The target is a cyanobacterial protein of the nuclease A inhibitor family. Its binding site is built mostly from loops, with some helix and strand, and the binder is a 118-residue nanobody.

Target sequence: MINQVTENLKQTSHDLLMMSESEYPFEVVCWKDQAQEPLTNEKLLQLTSHPLETPIELVDLDYFFRNSAEEKEWHNEIQKQDVQKFQTMLKTLKHNLTDIQVYRLGTINIDVYIIGKTASGDLAGISTKVVET

Starting nanobody: QVQLQESGGGLVQAGGSLRLSCAASGSTSKIYLTGWYRQAPGKEREFVAAIDRRGRTNYADSVKGRFTISRDNAKNTVYLQMNSLKPEDTAVYYCAVVLYDDLDKMYWGQGTQVTVSS

Predicted structure:
Amino acid sequence: MINQVTENLKQTSHDLLMMSESEYPFEVVCWKDQAQEPLTNEKLLQLTSHPLETPIELVDLDYFFRNSAEEKEWHNEIQKQDVQKFQTMLKTLKHNLTDIQVYRLGTINIDVYIIGKTASGDLAGISTKVVET
Amino acid sequence: QVQLQESGGGLVQAGGSLRLSCAASGSTSKIYLTGWYRQAPGKEREFVAAIDRRGRTNYADSVKGRFTISRDNAKNTVYLQMNSLKPEDTAVYYCAVVLYDDLDKMYWGQGTQVTVSS
Repeated sequence: MINQVTENLKQTSHDLLMMSESEYPFEVVCWKDQAQEPLTNEKLLQLTSHPLETPIELVDLDYFFRNSAEEKEWHNEIQKQDVQKFQTMLKTLKHNLTDIQVYRLGTINIDVYIIGKTASGDLAGISTKVVET
Repeated sequence: QVQLQESGGGLVQAGGSLRLSCAASGSTSKIYLTGWYRQAPGKEREFVAAIDRRGRTNYADSVKGRFTISRDNAKNTVYLQMNSLKPEDTAVYYCAVVLYDDLDKMYWGQGTQVTVSS
């Protein structure tokens, strides 16, 4: 059901922060009945209320989360738990969505949308923000 | 690029205290984590303490309760307060940073000598 996908995404993402030169939480995104046609750059910018000239970069899902979902030698127990939570979030995304793509909108202050298709014909996923100067 | 300058090392008697400083310059807004490592003669470099961007800290068991890592963001400086020093703490202490764009790469300072006499 649509509520179950959104609930699963919320439950695995709600206490995580995306680390960059800033820290931002994840928000759940659901665009009903939007998976029947390809998600064009123009449609994405309209759905997210961005100017049509906004730069868009496509990034692989595993690559985008490579630093969040991999244990490092310098991690303490809290950081290791965060890695496990990110790994669970990634599995949840892949289990609930197909054709997942990461969209990075803008420069310096970048809005990130991680969007795939649900079985019911929706576009869904999560969003966050990063700062890269 | 990031540059690190350690200071505050020296000679101290057992039971004494020292505070090490690591001042960072360059691309400091990209620092994800700052840590301290140490190396005694004839031994491998070992982890001492670290603090991340969120202020979460981690300590080696051998220094817990005696050492405190802290950060002054306005000065781009990380401190290691070392109390109740023991001769076993004698080592060269290195500051290291990890940048958010490559968490597998550490940038190291030149090191500062700490000598604890009995």

Numbering runs sequentially along each chain and follows no antibody scheme. The site includes the target's acidic loop from M19 to E23, a stretch from R66 to Q79, and the C-terminal tail. Nothing here is measured: all structures and outcomes come from a predictive model. Each round mutates the best design so far, called the reference, and is compared with it.

## Round 1: D104E

Problem: Binder D104, in CDR3, forms a salt bridge with target K72 while lying near the negative charge of target E70. May I ask whether D104E is bad news for binding?

Solution: No, it is predicted to be neither good nor bad, and the reference stays. Glutamate keeps both the bridge and the like-charged neighbour, so the extra methylene probably leaves their balance intact.

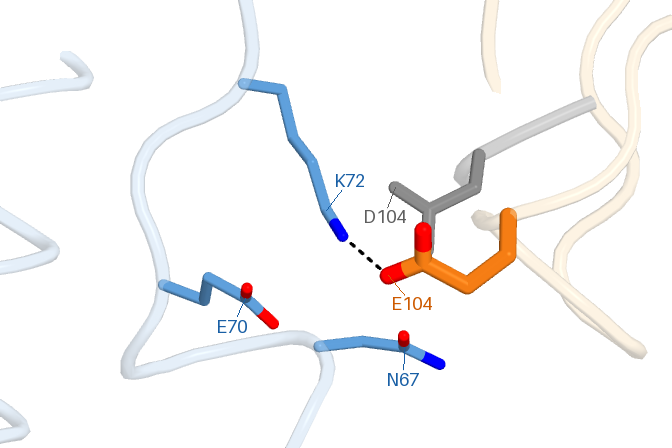
D104E beside target N67, E70 and K72, with the old side chain gray, the new one orange and target residues blue. Here and below, any dashes link polar atoms that lie close in one sampled model; a bond that most other predictions lack is treated as absent in the text.

## Round 2: Y100E

Problem: Binder Y100, in CDR3, lies against target S20, E21 and E132, and hydrogen-bonds to E21 and, through its backbone, to N67. Is Y100E tolerated without loss of affinity?

Solution: No, predicted affinity falls, and the mutation is dropped. No reliable binding pose emerges. A likely reason is that a broad ring gives way to a negative charge beside two target glutamates.

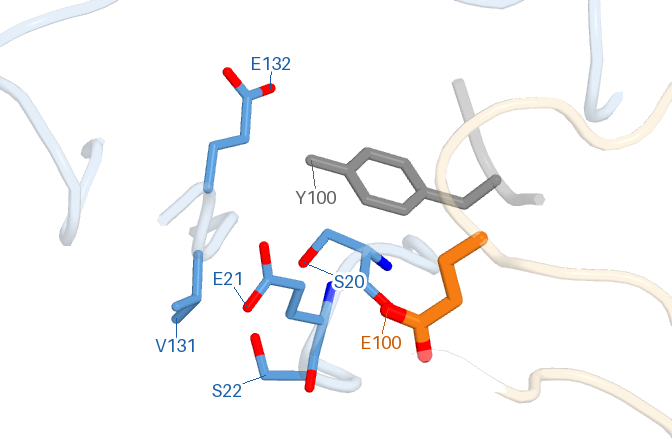
Y100E with target S20, E21, S22, V131 and E132.

## Round 3: Y32K/Y100R

Problem: Binder Y32, in CDR1, rests on target M19 and W74, while binder Y100 contacts target S20, E21, N67 and E132. Would Y32K/Y100R make the binder better?

Solution: Probably not; it looks worse, so the reference stays. The model cannot place the binder with confidence. Positive charges might seem suited to an acidic site, but apparently do not make up for two lost rings. Neither mutation can be blamed alone.

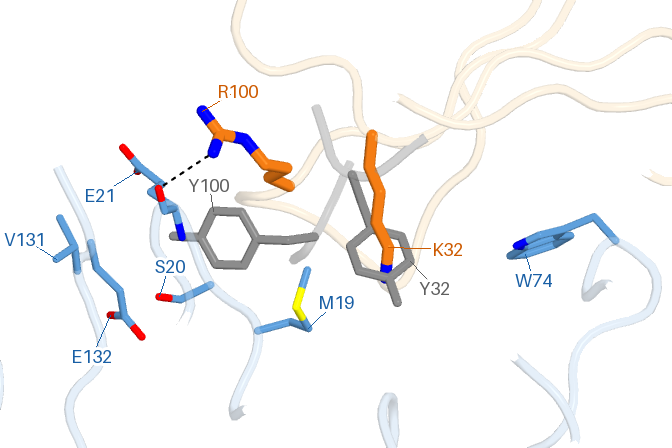
Y32K/Y100R with target M19, S20, E21, W74, V131 and E132.

## Round 4: Y100D

Problem: Binder Y100 still spans target S20, E21 and E132. Which label fits Y100D: beneficial, detrimental or neutral?

Solution: Detrimental, by prediction, and tyrosine stays. The pose is again uncertain. Since both acids fare badly here, as does the pair containing arginine, lost aromatic packing is a more likely common cause than charge alone.

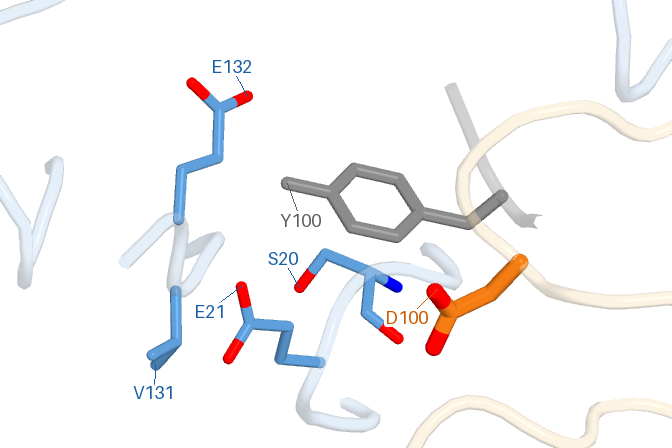
Y100D with target S20, E21, V131 and E132.

## Round 5: D101N

Problem: Binder D101, in CDR3, only grazes target R66 and N67. Say whether D101N hurts or helps binding.

Solution: Neither, in the model, so it is not kept. The backbone of N101 hydrogen-bonds to target R66. Such a bond needs no particular side chain, and the charge here seems to matter little in this design.

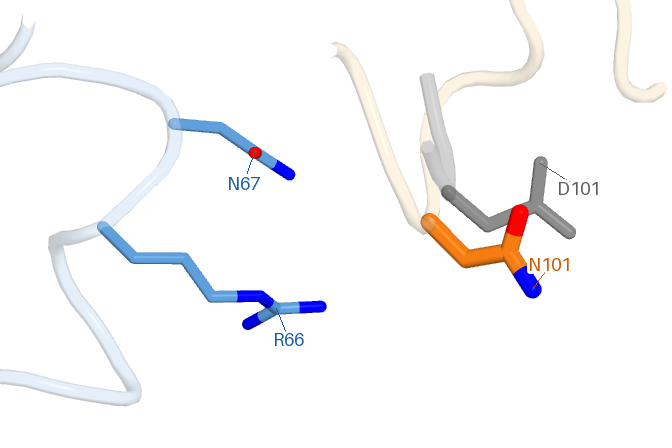
D101N with target R66 and N67.

## Round 6: L103G

Problem: Binder L103, in CDR3, sits against target N67 and W74. Is L103G bad news for binding?

Solution: No, predicted binding is about the same, and the reference stands. G103 makes backbone hydrogen bonds to both target residues. Binder S29 gains packing against target E21, and binder M106 against target W74, while binder Y100 loses its hydrogen bond to E21. These adjustments may offset the missing side chain.

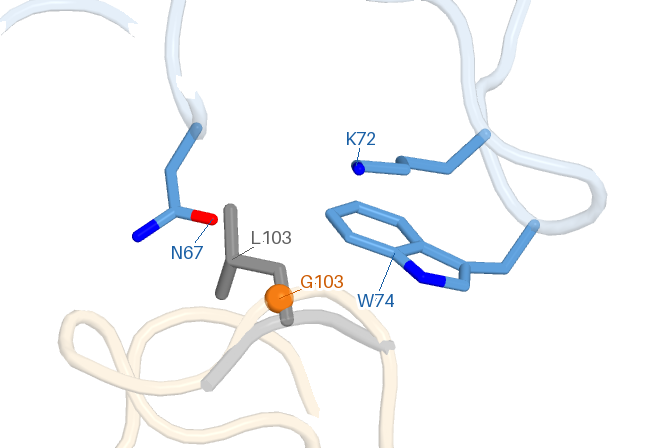
L103G with target N67, K72 and W74.

## Round 7: S29E/Y32Q

Problem: In CDR1, binder S29 hydrogen-bonds to target E21, and binder Y32 covers target M19 and W74. Is S29E/Y32Q tolerated without loss of affinity?

Solution: No, affinity is expected to drop, and the pair is discarded. There is no trustworthy pose to inspect. The new glutamate may repel target E21, and glutamine may cover the hydrophobic patch poorly, but the two effects cannot be separated.

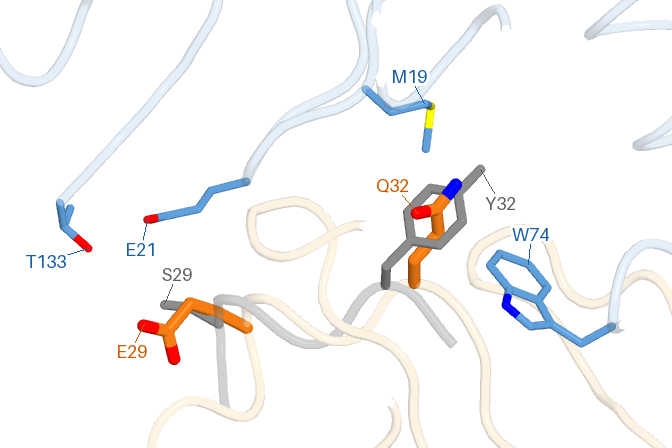
S29E/Y32Q with target M19, E21, W74 and T133.

## Round 8: R56D/N58G

Problem: In CDR2, binder R56 leans on target Q79 and forms a salt bridge with target D82, while binder N58 touches target N76. Would R56D/N58G make the binder better?

Solution: Probably not; it looks unchanged and is set aside. D56 still meets target Q79 but lacks the bridge, and G58 just brushes target W74. Binder R54 now pairs with target D82, which may compensate.

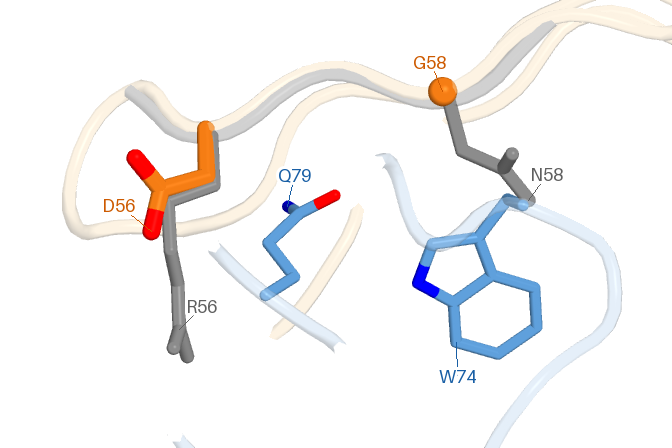
R56D/N58G with target W74 and Q79, the old binder superimposed on the new pose.

## Round 9: D52P

Problem: Binder D52, in CDR2, hydrogen-bonds to target Q79. Choose one label for D52P: beneficial, detrimental or neutral.

Solution: Detrimental, according to the model, so aspartate stays. No dependable arrangement of the complex is found. Proline removes a side chain able to accept hydrogen bonds and restricts the backbone, which could distort CDR2.

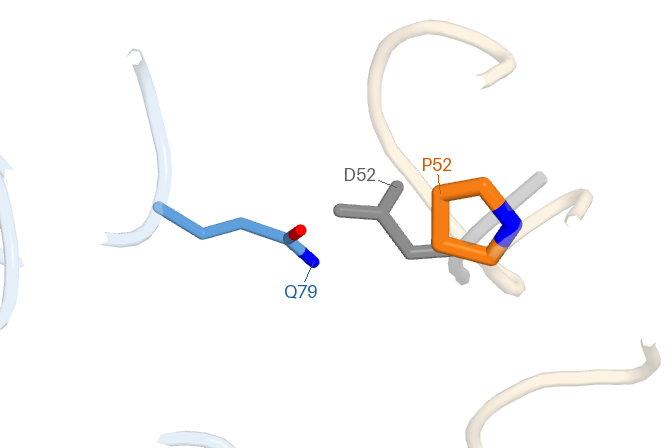
D52P with target Q79.

## Round 10: L103K

Problem: Binder L103 lies on target N67 and W74. Does L103K hurt or help binding?

Solution: Neither, by prediction, and the reference is unchanged. K103 keeps both packing contacts and adds hydrogen bonds with target N67. The hydrocarbon stem of lysine probably stands in for leucine, while the added bonds bring no evident gain.

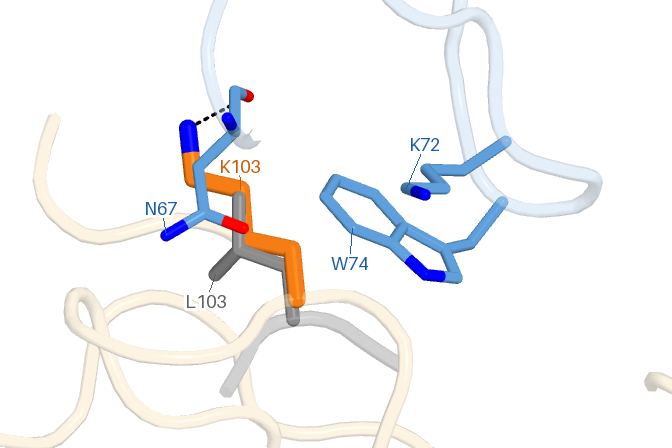
L103K with target N67, K72 and W74.

## Round 11: D52R/D101G

Problem: Binder D52 hydrogen-bonds to target Q79, and binder D101 makes only glancing contact with target R66 and N67. Might D52R/D101G be bad news for binding?

Solution: Yes, the prediction is bad news, and the pair is dropped. The binder's placement becomes uncertain. Arginine adds bulk and positive charge next to binder R53 and R54, and glycine may loosen CDR3. Round 9 casts suspicion on position 52, though neither mutation is tested alone.

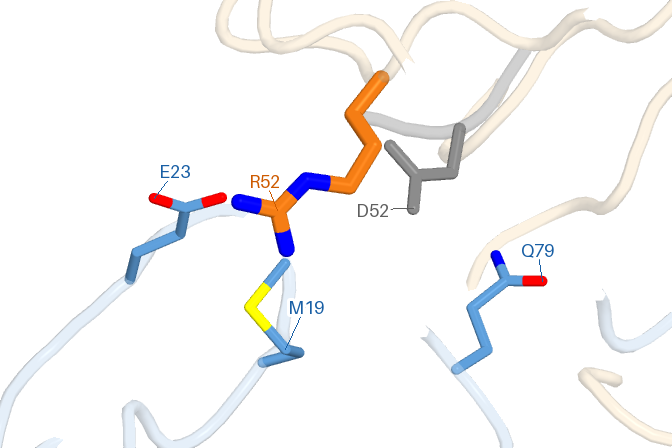
D52R with target M19, E23 and Q79.

## Round 12: R56Y

Problem: Binder R56 touches target Q79 and pairs with target D82. Is R56Y tolerated without loss of affinity?

Solution: Yes, and predicted affinity even improves, making this the new reference. Y56 gives up the salt bridge and settles against target I78. A ring on this hydrophobic helix residue may be worth more here than a charge pair that competes with water.

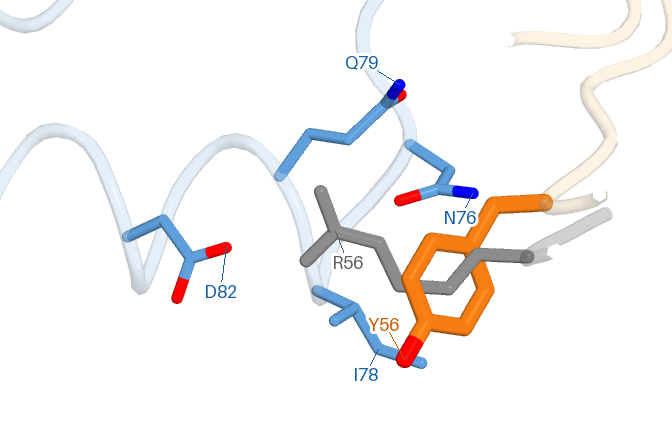
R56Y with target N76, I78, Q79 and D82.

## Round 13: D104E

Problem: In the reference carrying Y56, binder D104 still bridges to target K72 near target E70. Would D104E make this binder better?

Solution: Probably not; it looks worse, and D104 stays. E104 has the same attraction and repulsion, so the contacts do not explain the decline. A mutation that is neutral in one design need not be neutral in the next.

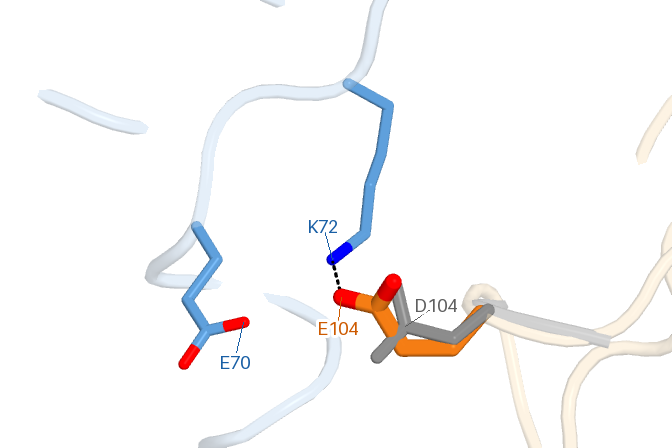
D104E with target E70 and K72.

## Round 14: L103Y

Problem: Binder L103 now touches target N67, K72 and W74, and its backbone hydrogen-bonds to N67. Is L103Y beneficial, detrimental or neutral?

Solution: Beneficial, by a large predicted margin, and it joins the reference. Y103 keeps the same partners, but its flat ring probably fits the target's tryptophan and lysine stem more fully than leucine, glycine or lysine can. New contacts elsewhere may contribute: binder K30 forms a salt bridge with target E21, and binder R53 both packs and pairs with target E23.

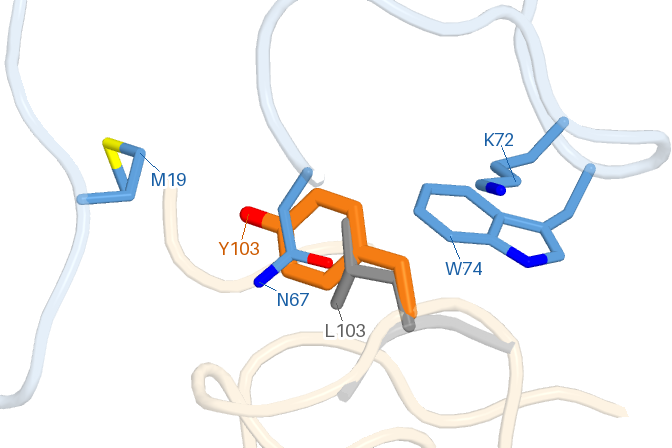
L103Y with target M19, N67, K72 and W74.

## Round 15: Y56R/D101N

Problem: Binder Y56 rests on target I78 and Q79, and the backbone of binder D101 hydrogen-bonds to target R66 and N67. Say whether Y56R/D101N hurts or helps binding.

Solution: It hurts, in the model, and is not kept. R56 touches target I78 and regains the bridge to D82, while N101 keeps both backbone bonds. Packing is lost between binder R53 and target E23, and between binder N58 and target W74. Those losses may explain the result, but cannot be assigned to either mutation.

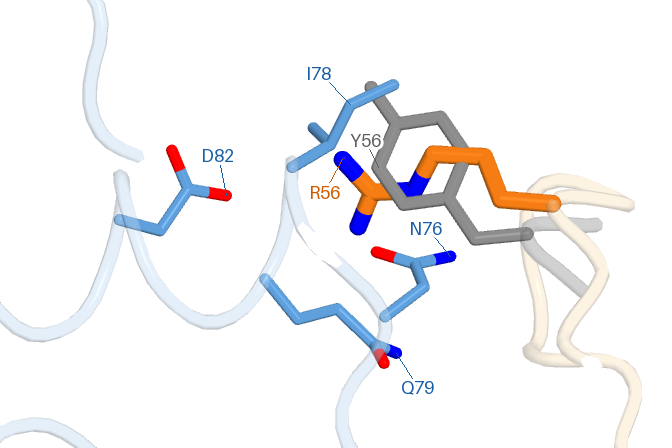
Y56R with target N76, I78, Q79 and D82.

## Round 16: L33S/Y56R

Problem: Binder L33, in CDR1, contacts target W74, and binder Y56 lies on target I78 and Q79. May I ask whether L33S/Y56R is bad news for binding?

Solution: No, it is predicted to be good news, and the pair is kept. S33 still meets target W74, and R56 meets target I78. Binder D52 shifts its hydrogen bond from target Q79 to N76, binder Y32 bonds to Q79, and binder R54 bridges to target E23. Binder K30 loses its bridge to target E21, and binder R53 its packing with target M19. The smaller serine may let the loops resettle, although L33S is never tested alone.

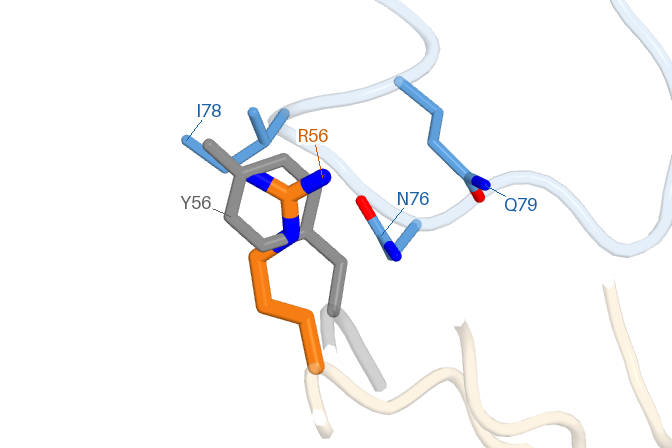
Y56R with target N76, I78 and Q79.

## What the target favors

The best design comes from round 16 and is predicted to be far better than the start, with a confidently modelled interface. Because position 56 returns to arginine, its net mutations are L33S/L103Y.

Final nanobody: QVQLQESGGGLVQAGGSLRLSCAASGSTSKIYSTGWYRQAPGKEREFVAAIDRRGRTNYADSVKGRFTISRDNAKNTVYLQMNSLKPEDTAVYYCAVVLYDDYDKMYWGQGTQVTVSS

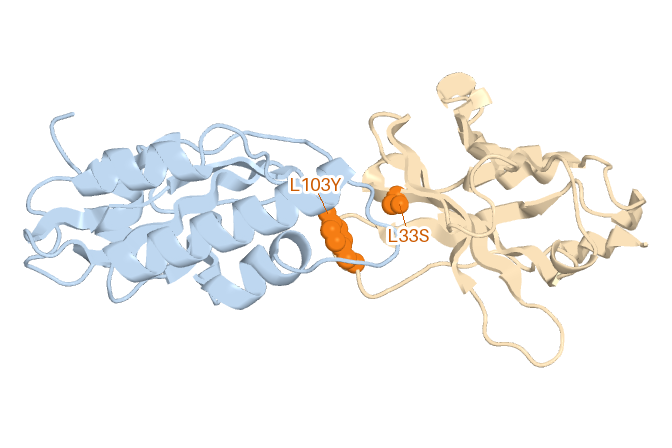
The final complex, with the target pale blue, the binder pale orange and side chains that differ from the start as orange spheres.

The predictions favor a binder that surrounds target W74, here with Y32, S33, V98, Y103 and framework F47. Tyrosine at binder position 103 gives the clearest gain. They also favor keeping binder Y100 across target M19 to E21 and E132, with the CDR3 backbone bonded to target R66 and N67.

Around this core, the favored contacts are polar. Binder S29 bonds to target E21, binder R53 and R54 pair with target E23, binder D52 bonds to target N76, and binder D104 pairs with target K72. Binder position 56 suits a large side chain that reaches target I78, either tyrosine or arginine depending on the rest of the design.

The predictions argue against acids at binder position 100, proline at 52 and lengthening D104. Replacing Y32, or introducing S29E or D52R, also looks risky, though that evidence comes only from paired mutations.